# A nanobody against a LytTR family regulator

The target was a LytTR family transcriptional regulator from Bacillota, possibly a single domain of the full protein.

Target sequence: MSDCTIAAQVLEKREEPAEYLVDRMIRICRDQLMLPIRQTMERIDCHEICFMESRGHNVYIYTKNREIRIYQKLTDLVDLLPDYFHQCHKSYIVNLEYVVRLERTLLYMADGRMVPVSRTHQAETKEIYENYVNA

Starting nanobody: QVQLVESGGGLVQPGGSLRLSCAASGSDFYIFSMGWYRQAPGEQRESVASMLIHGRTKYADSVKGRFTISRDNAKNTVALQMNSLKPEDTAVYYCHAEAGVNGRFVDYWGQGTQVTVSS

Predicted complex (target, then binder):
Amino acid sequence: MSDCTIAAQVLEKREEPAEYLVDRMIRICRDQLMLPIRQTMERIDCHEICFMESRGHNVYIYTKNREIRIYQKLTDLVDLLPDYFHQCHKSYIVNLEYVVRLERTLLYMADGRMVPVSRTHQAETKEIYENYVNA
Amino acid sequence: QVQLVESGGGLVQPGGSLRLSCAASGSDFYIFSMGWYRQAPGEQRESVASMLIHGRTKYADSVKGRFTISRDNAKNTVALQMNSLKPEDTAVYYCHAEAGVNGRFVDYWGQGTQVTVSS
Repeated sequence: MSDCTIAAQVLEKREEPAEYLVDRMIRICRDQLMLPIRQTMERIDCHEICFMESRGHNVYIYTKNREIRIYQKLTDLVDLLPDYFHQCHKSYIVNLEYVVRLERTLLYMADGRMVPVSRTHQAETKEIYENYVNA
Repeated sequence: QVQLVESGGGLVQPGGSLRLSCAASGSDFYIFSMGWYRQAPGEQRESVASMLIHGRTKYADSVKGRFTISRDNAKNTVALQMNSLKPEDTAVYYCHAEAGVNGRFVDYWGQGTQVTVSS
């Protein structure tokens, strides 16, 4: 078996008519995230991901070059992502490589956006971020 | 708007050393990465070295162990120490920066400085 970690299984519900019933696996292998996008599996370099946002049944992955939407729950991804990712909010996972600073309850991202830190994540986020920048 | 100013190029014999410097100036930007690309005549521009916001560095395989990117004591300034130079390192070296604005990354380029390694 390769050095890949088998990730969360992607199960597609029949919320709309679809020509396919898909049991496709999200995989992470040496910082490469394999995602089901349309009718293909796409490889995304995790070092290119700035942060992720959950809205409804979708996760929006914001990379340096593009925005990718997948039918997935954020909680299914968080434990599979490389250790430079951190969930700072029920709806957000950030790549610490792209965090410029933490001020109060906001993470300032390198792409110019801000990501909130929820109350329940504030202590852990502060500790993890300070350890990351001081390592 | 970011402006990049590089300096330090020149002519050097094989085995010699040069130090390049690059400073970013301007307003209303955040620099995610700074570094150098190089381009020889008729070749594609290739990444040489870069430094990300938390100090992580990346190097092309062809320069690892010979080139060192570092941060100068000035804000938004990086330097490239080039040791053990080879004729194959001859190229125009361009300072490069990635800056983030409003959900996008924008690339900025300097004017380039010639490095020539020849006997």

The site included helical residues Glu97, Tyr98, Tyr129 and Tyr132, strand residues Val100 and Arg101, and loop residues Lys64, Ala110 and Asp111. Numbering is sequential along each chain, with no antibody scheme applied.

All structures and binding outcomes here were computed, and none was measured. Each design was built on and compared with the template, the best sequence up to that point.

## 1. Tyr30 and Gly103

Our model suggested that Tyr30 to Leu with Gly103 to Met hindered recognition. In CDR1, tyrosine had covered target Val100 and Ala110, whereas leucine reached only Val100. In CDR3, methionine kept the backbone hydrogen bond to target Asp111 and added contact with Arg113. Binder His54 lost its bond to the target Leu96 backbone. The template stayed unchanged.

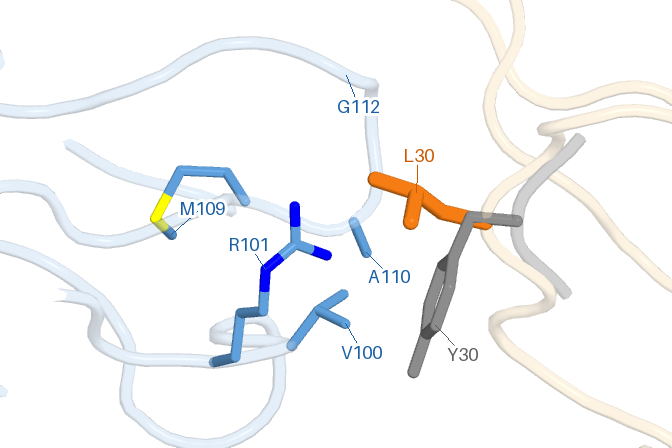
Tyr30 to Leu near target Val100 and Ala110, with the old side chain gray, the new one orange and target residues blue. The close-ups each come from a single predicted structure, whose polar contacts are dashed; the text counts only contacts that most of the models share.

## 2. Tyr30, Ile53 and Gly100

Tyr30 to Met, Ile53 to Val and Gly100 to Thr left the predicted hold far looser. The variant could not be placed reliably, so its contacts are unknown. Tyr30 and CDR2's Ile53 had both leaned on target Val100, and trimming them may have uncovered that hydrophobic patch.

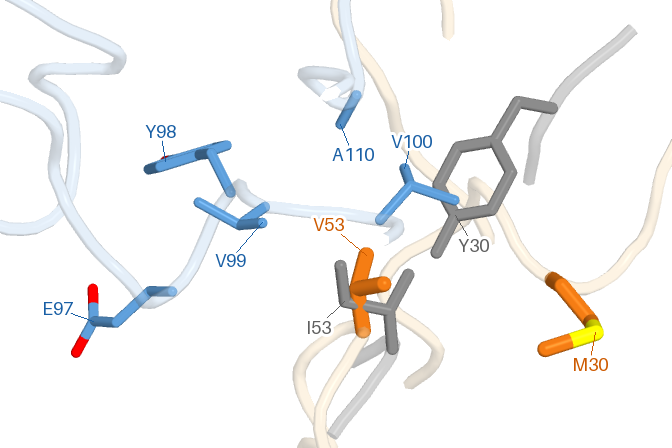
Ile53 to Val and Tyr30 to Met near target Tyr98, Val100 and Ala110.

## 3. Gly100 and Phe105

Gly100 to Glu with Phe105 to Glu seemed, by computation, to diminish affinity sharply, and no dependable pose emerged. Phe105 had rested against target Lys64, Tyr98, Ala110 and Asp111, while Gly100 grazed the Asp111 loop. Carboxylates probably suited neither the nonpolar surface nor the nearby aspartate.

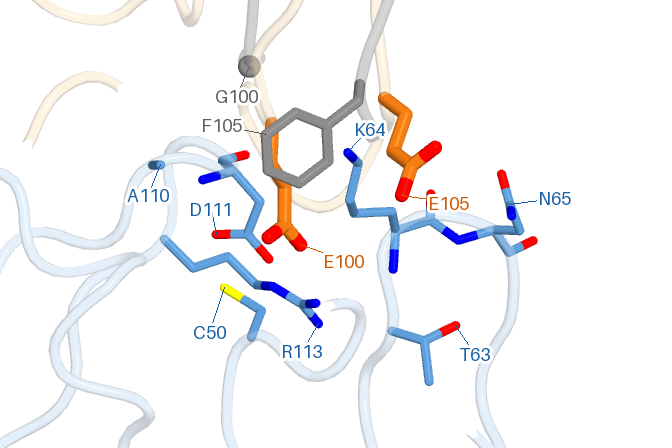
Phe105 to Glu and Gly100 to Glu, laid onto the template's pose near target Lys64, Ala110 and Asp111.

## 4. Ile53 and Asn102

The model suggested that Ile53 to Leu with Asn102 to Gly enhanced recognition. Leucine kept target Val100 but gave up Tyr98, glycine preserved the backbone bond to Asp111, and binder His54 lost its bond to Leu96. These contacts did not explain the gain. Both substitutions entered the template.

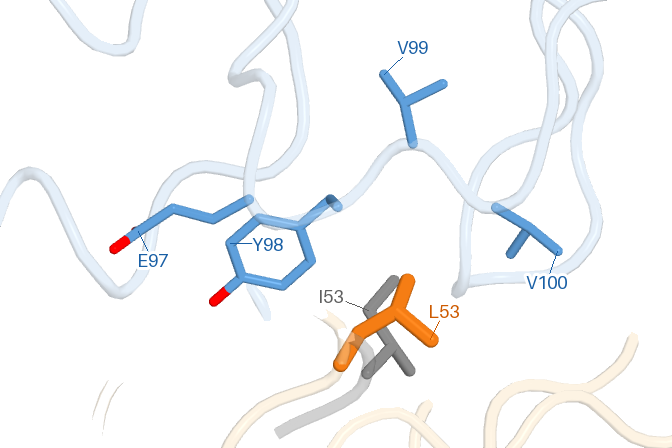
Ile53 to Leu beside target Tyr98 and Val100.

## 5. Leu52 and Phe105

Leu52 to Thr with Phe105 to Ile left the modelled hold much looser, with no trustworthy placement. Leu52 had only brushed target Glu97, whereas Phe105 had lain against Lys64, Tyr98 and the Asp111 loop. Neither substitution could be blamed individually, and the template stood.

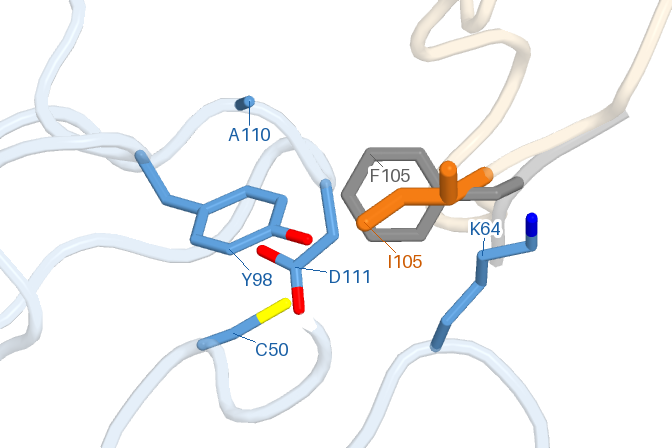
Phe105 to Ile among target Lys64, Tyr98, Ala110 and Asp111.

## 6. Leu52, His54 and Gly102

Leu52 to Gly, His54 to Tyr and Gly102 to Asn seemed to leave predicted affinity about intact. Like histidine, Tyr54 touched target Glu97, Tyr132 and Val133 and bonded to the Val99 backbone, but it replaced packing against Tyr129 with a hydrogen bond. Position 52 lost its faint Glu97 contact, and Asn102 kept the backbone bond to Asp111. None was carried forward.

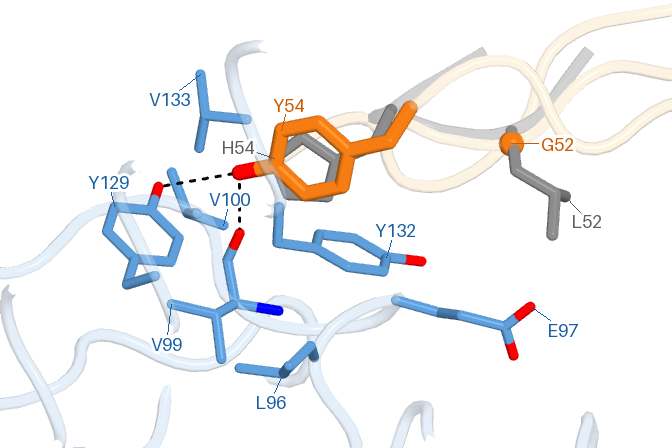
His54 to Tyr and Leu52 to Gly near target Glu97, Val99, Tyr129 and Tyr132.

## 7. Tyr30, Gly100 and Val101

Our model suggested that Tyr30 to Leu, Gly100 to Arg and Val101 to Lys severely hindered recognition. In this template Tyr30 spanned target Val100, Ala110 and Gly112 and hydrogen-bonded to Arg101; leucine retained only Ala110. Arg100 lay against target Asp111, but Lys101 lost valine's slight contact there. Binder Gly102 and Gly103 lost their backbone bonds to Asp111, suggesting that the long side chains displaced CDR3. Binder Arg56 also lost a hydrogen bond to His47.

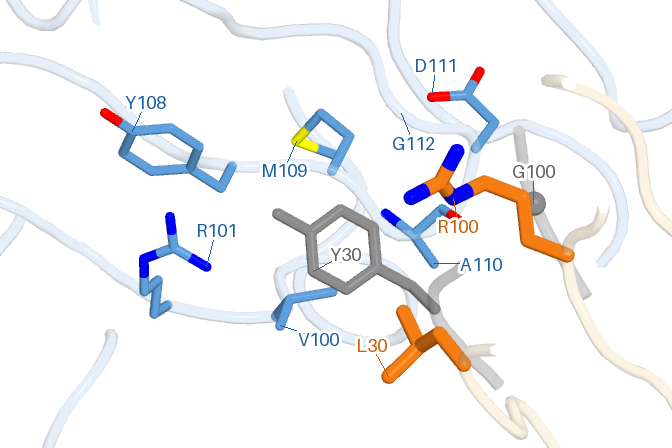
Tyr30 to Leu and Gly100 to Arg near target Val100, Arg101, Ala110 and Asp111.

## 8. Lys58 and Phe105

Lys58 to Asp with Phe105 to Ile left the expected hold far looser, and the complex could not be modelled with confidence. Lys58, in CDR2, had made no consistent target contact. That cast suspicion on losing the ring beside target Tyr98, although the partner substitution again prevented a clean verdict.

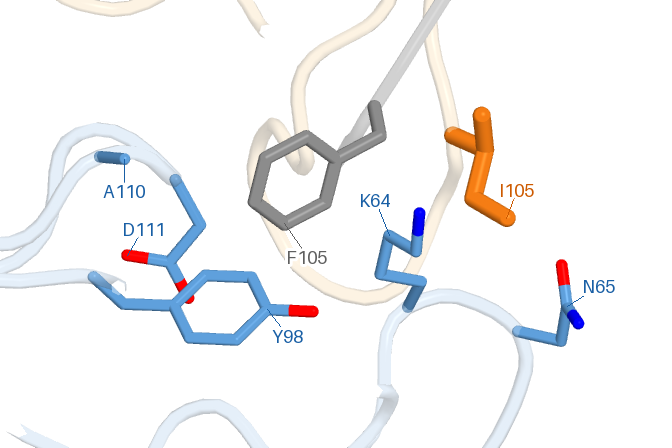
Phe105 to Ile, laid onto the template's pose beside target Lys64, Tyr98 and Ala110.

## 9. Val101, Phe105 and Val106

Val101 to Ala, Phe105 to Ile and Val106 to Asn seemed to enhance computed affinity. Ile105 kept phenylalanine's packing partners and added a backbone bond to target Lys64. Ala101 formed a backbone bond to Asp111, which valine had merely grazed. Position 106 stayed off the target, and binder Arg56 lost contact with His47.

Isoleucine could therefore serve at 105, perhaps because its new neighbors let CDR3 settle differently. This design became the template.

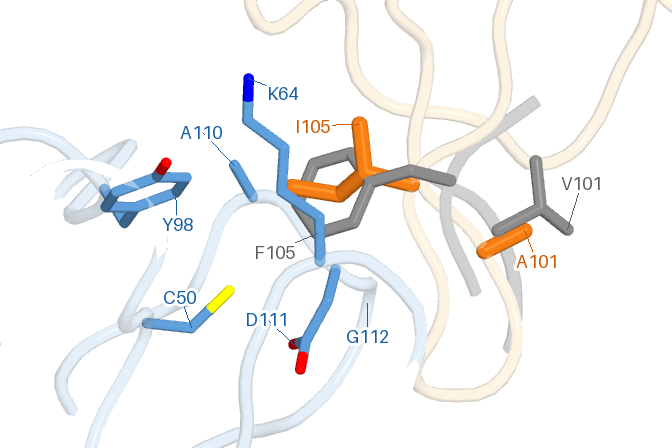
Phe105 to Ile and Val101 to Ala near target Lys64, Tyr98 and Asp111.

## 10. Phe29, Leu52 and Ala99

The model suggested that Phe29 to Gly, Leu52 to Thr and Ala99 to Ile enhanced recognition. None of these positions touched the target consistently, before or after. However, binder Tyr30 regained its hydrogen bond to Arg101, and Arg56 returned to His47, so the effect may have come through loop shape. All three were carried forward.

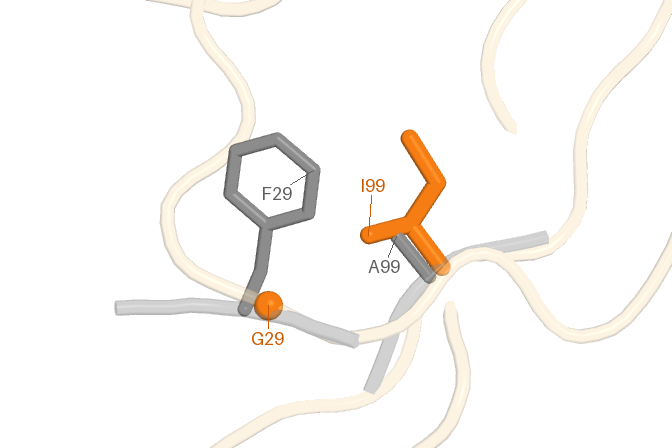
Phe29 to Gly and Ala99 to Ile, with no target residue close enough to draw.

## 11. Phe32, Arg56 and Gly100

Phe32 to Asn, Arg56 to Ser and Gly100 to Leu left the predicted hold much looser, without a credible pose. Phe32 had nestled against target Lys64, Tyr98 and Ala110, and Arg56 had formed a salt bridge with Glu97. Small polar residues could probably replace neither, and leucine may have crowded the Asp111 loop.

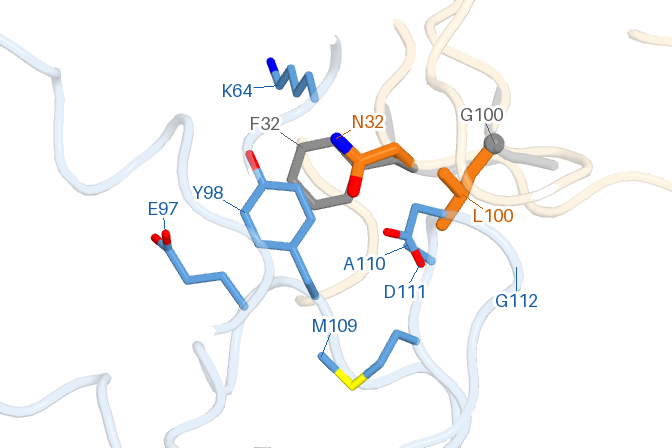
Gly100 to Leu and Phe32 to Asn, laid onto the template's pose near target Tyr98, Ala110 and Asp111.

## 12. Arg56 and Glu98

Arg56 to Tyr with Glu98 to Tyr seemed to diminish modelled affinity greatly. Binder Arg56 had paired with target Glu97, and binder Glu98 with target Lys64. The tyrosine at 56 left Glu97 and His47 for Tyr132, while the one at 98 only skimmed Lys64. Neutral rings apparently could not make up for the lost salt bridges.

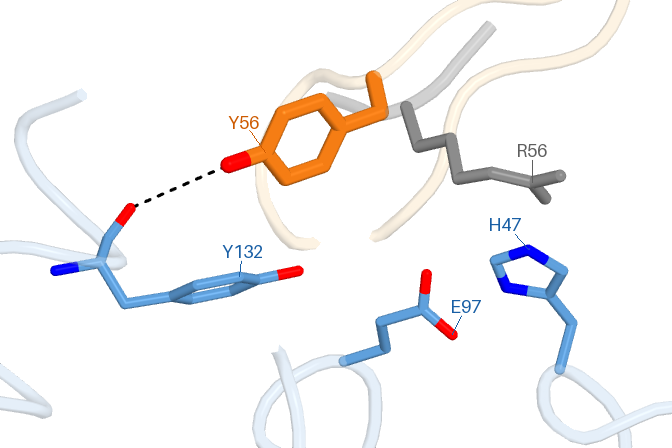
Arg56 to Tyr near target His47, Glu97 and Tyr132.

## 13. Tyr30 and Gly103

Our model suggested that Tyr30 to Phe with Gly103 to Ser hindered recognition. Lacking the hydroxyl, Phe30 kept target Val100 and Ala110 but lost Gly112 and the Arg101 hydrogen bond. Ser103 held its backbone bond to Asp111 and reached Arg113, yet binder Ala101 and Gly102 lost their bonds to Asp111. Either loss could have mattered.

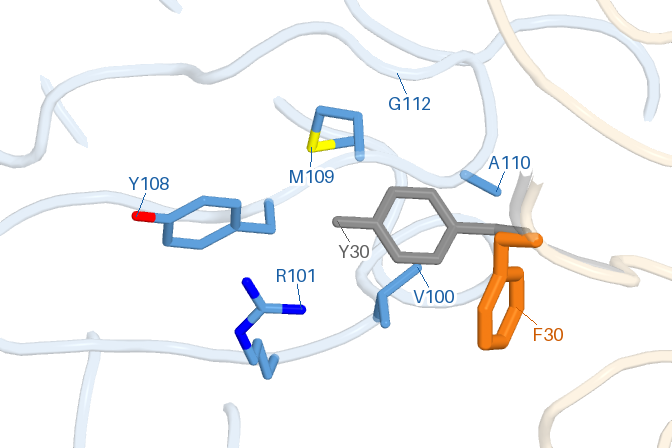
Tyr30 to Phe beside target Val100, Arg101 and Ala110.

## 14. Phe32, Glu98 and Arg104

Phe32 to Tyr, Glu98 to Leu and Arg104 to Gly left the computed hold far looser. Tyr32 kept target Tyr98 and Ala110 but traded Lys64 for Glu97. Leu98 could not form the Lys64 salt bridge, and Gly104 gave up Asn65, only brushing Lys64 and Asp111. Binder Arg56 lost His47, and Ala101 its Asp111 bond. The weakened grip around Lys64 was a plausible cause.

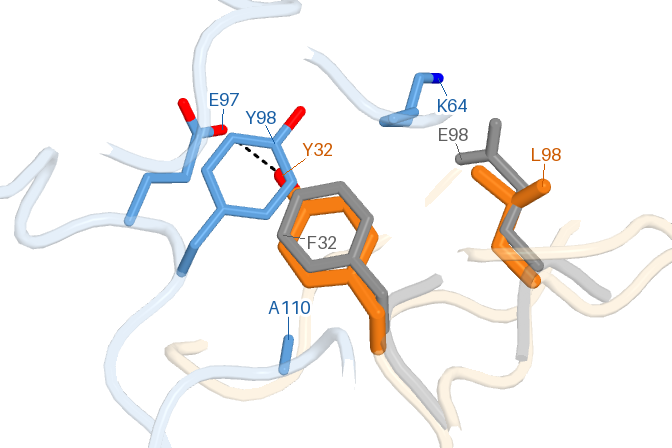
Phe32 to Tyr and Glu98 to Leu near target Lys64, Glu97 and Tyr98.

## 15. Tyr30, Phe32 and Gly103

Tyr30 to Trp, Phe32 to Leu and Gly103 to Ala seemed to diminish predicted affinity steeply. Trp30 covered target Val100 and Ala110 but lost Arg101 and Gly112, and the smaller Leu32 no longer reached Lys64. Ala103 kept its Asp111 bond and touched Arg113, while binder Ala101 lost its own bond to Asp111. Hydrophobicity alone appeared insufficient in CDR1.

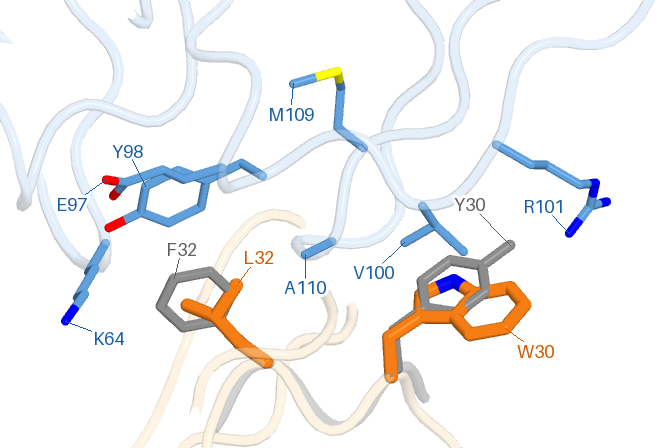
Tyr30 to Trp and Phe32 to Leu near target Lys64, Tyr98, Val100 and Arg101.

## What the target wants

Design 10, which incorporated designs 4 and 9, was the best overall. It had a confidently modelled interface and was predicted to bind far better than the starting nanobody.

Final sequence: QVQLVESGGGLVQPGGSLRLSCAASGSDGYIFSMGWYRQAPGEQRESVASMTLHGRTKYADSVKGRFTISRDNAKNTVALQMNSLKPEDTAVYYCHAEIGAGGRINDYWGQGTQVTVSS

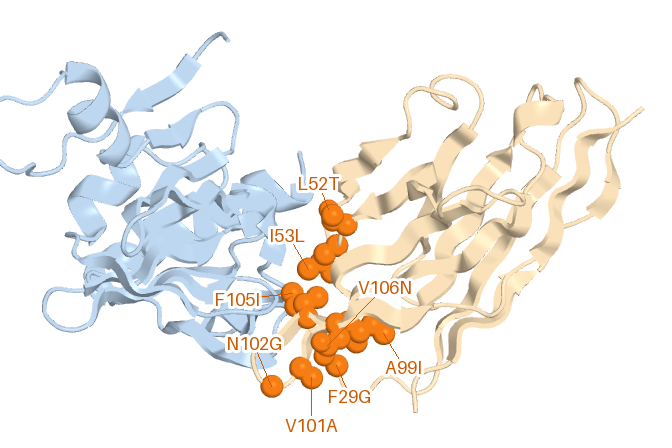
The final complex, with the target pale blue, the binder pale orange and side chains that differ from the start as orange spheres.

Because substitutions came in groups, individual preferences remain inferences. The predictions favored hydrophobic cover over target Tyr98, Val100 and Ala110, supplied by binder Tyr30, Phe32, Leu53 and Ile105, with Tyr30 also hydrogen-bonding to Arg101. Isoleucine at 105 was favored only alongside Ala101 and Asn106. At 54, histidine or tyrosine could lie against target Tyr132 and bond to the Val99 backbone.

They also favored complementary charges, with binder Arg56 facing target Glu97 and binder Glu98 facing target Lys64. Small residues at binder positions 100 to 103 appeared to suit backbone pairing with target Asp111, although 102 also accepted asparagine.

The predictions argued against removing either salt bridge, replacing Tyr30 or Phe32, or adding a side chain at Gly100 or Gly103, though Gly103 was only ever changed together with Tyr30.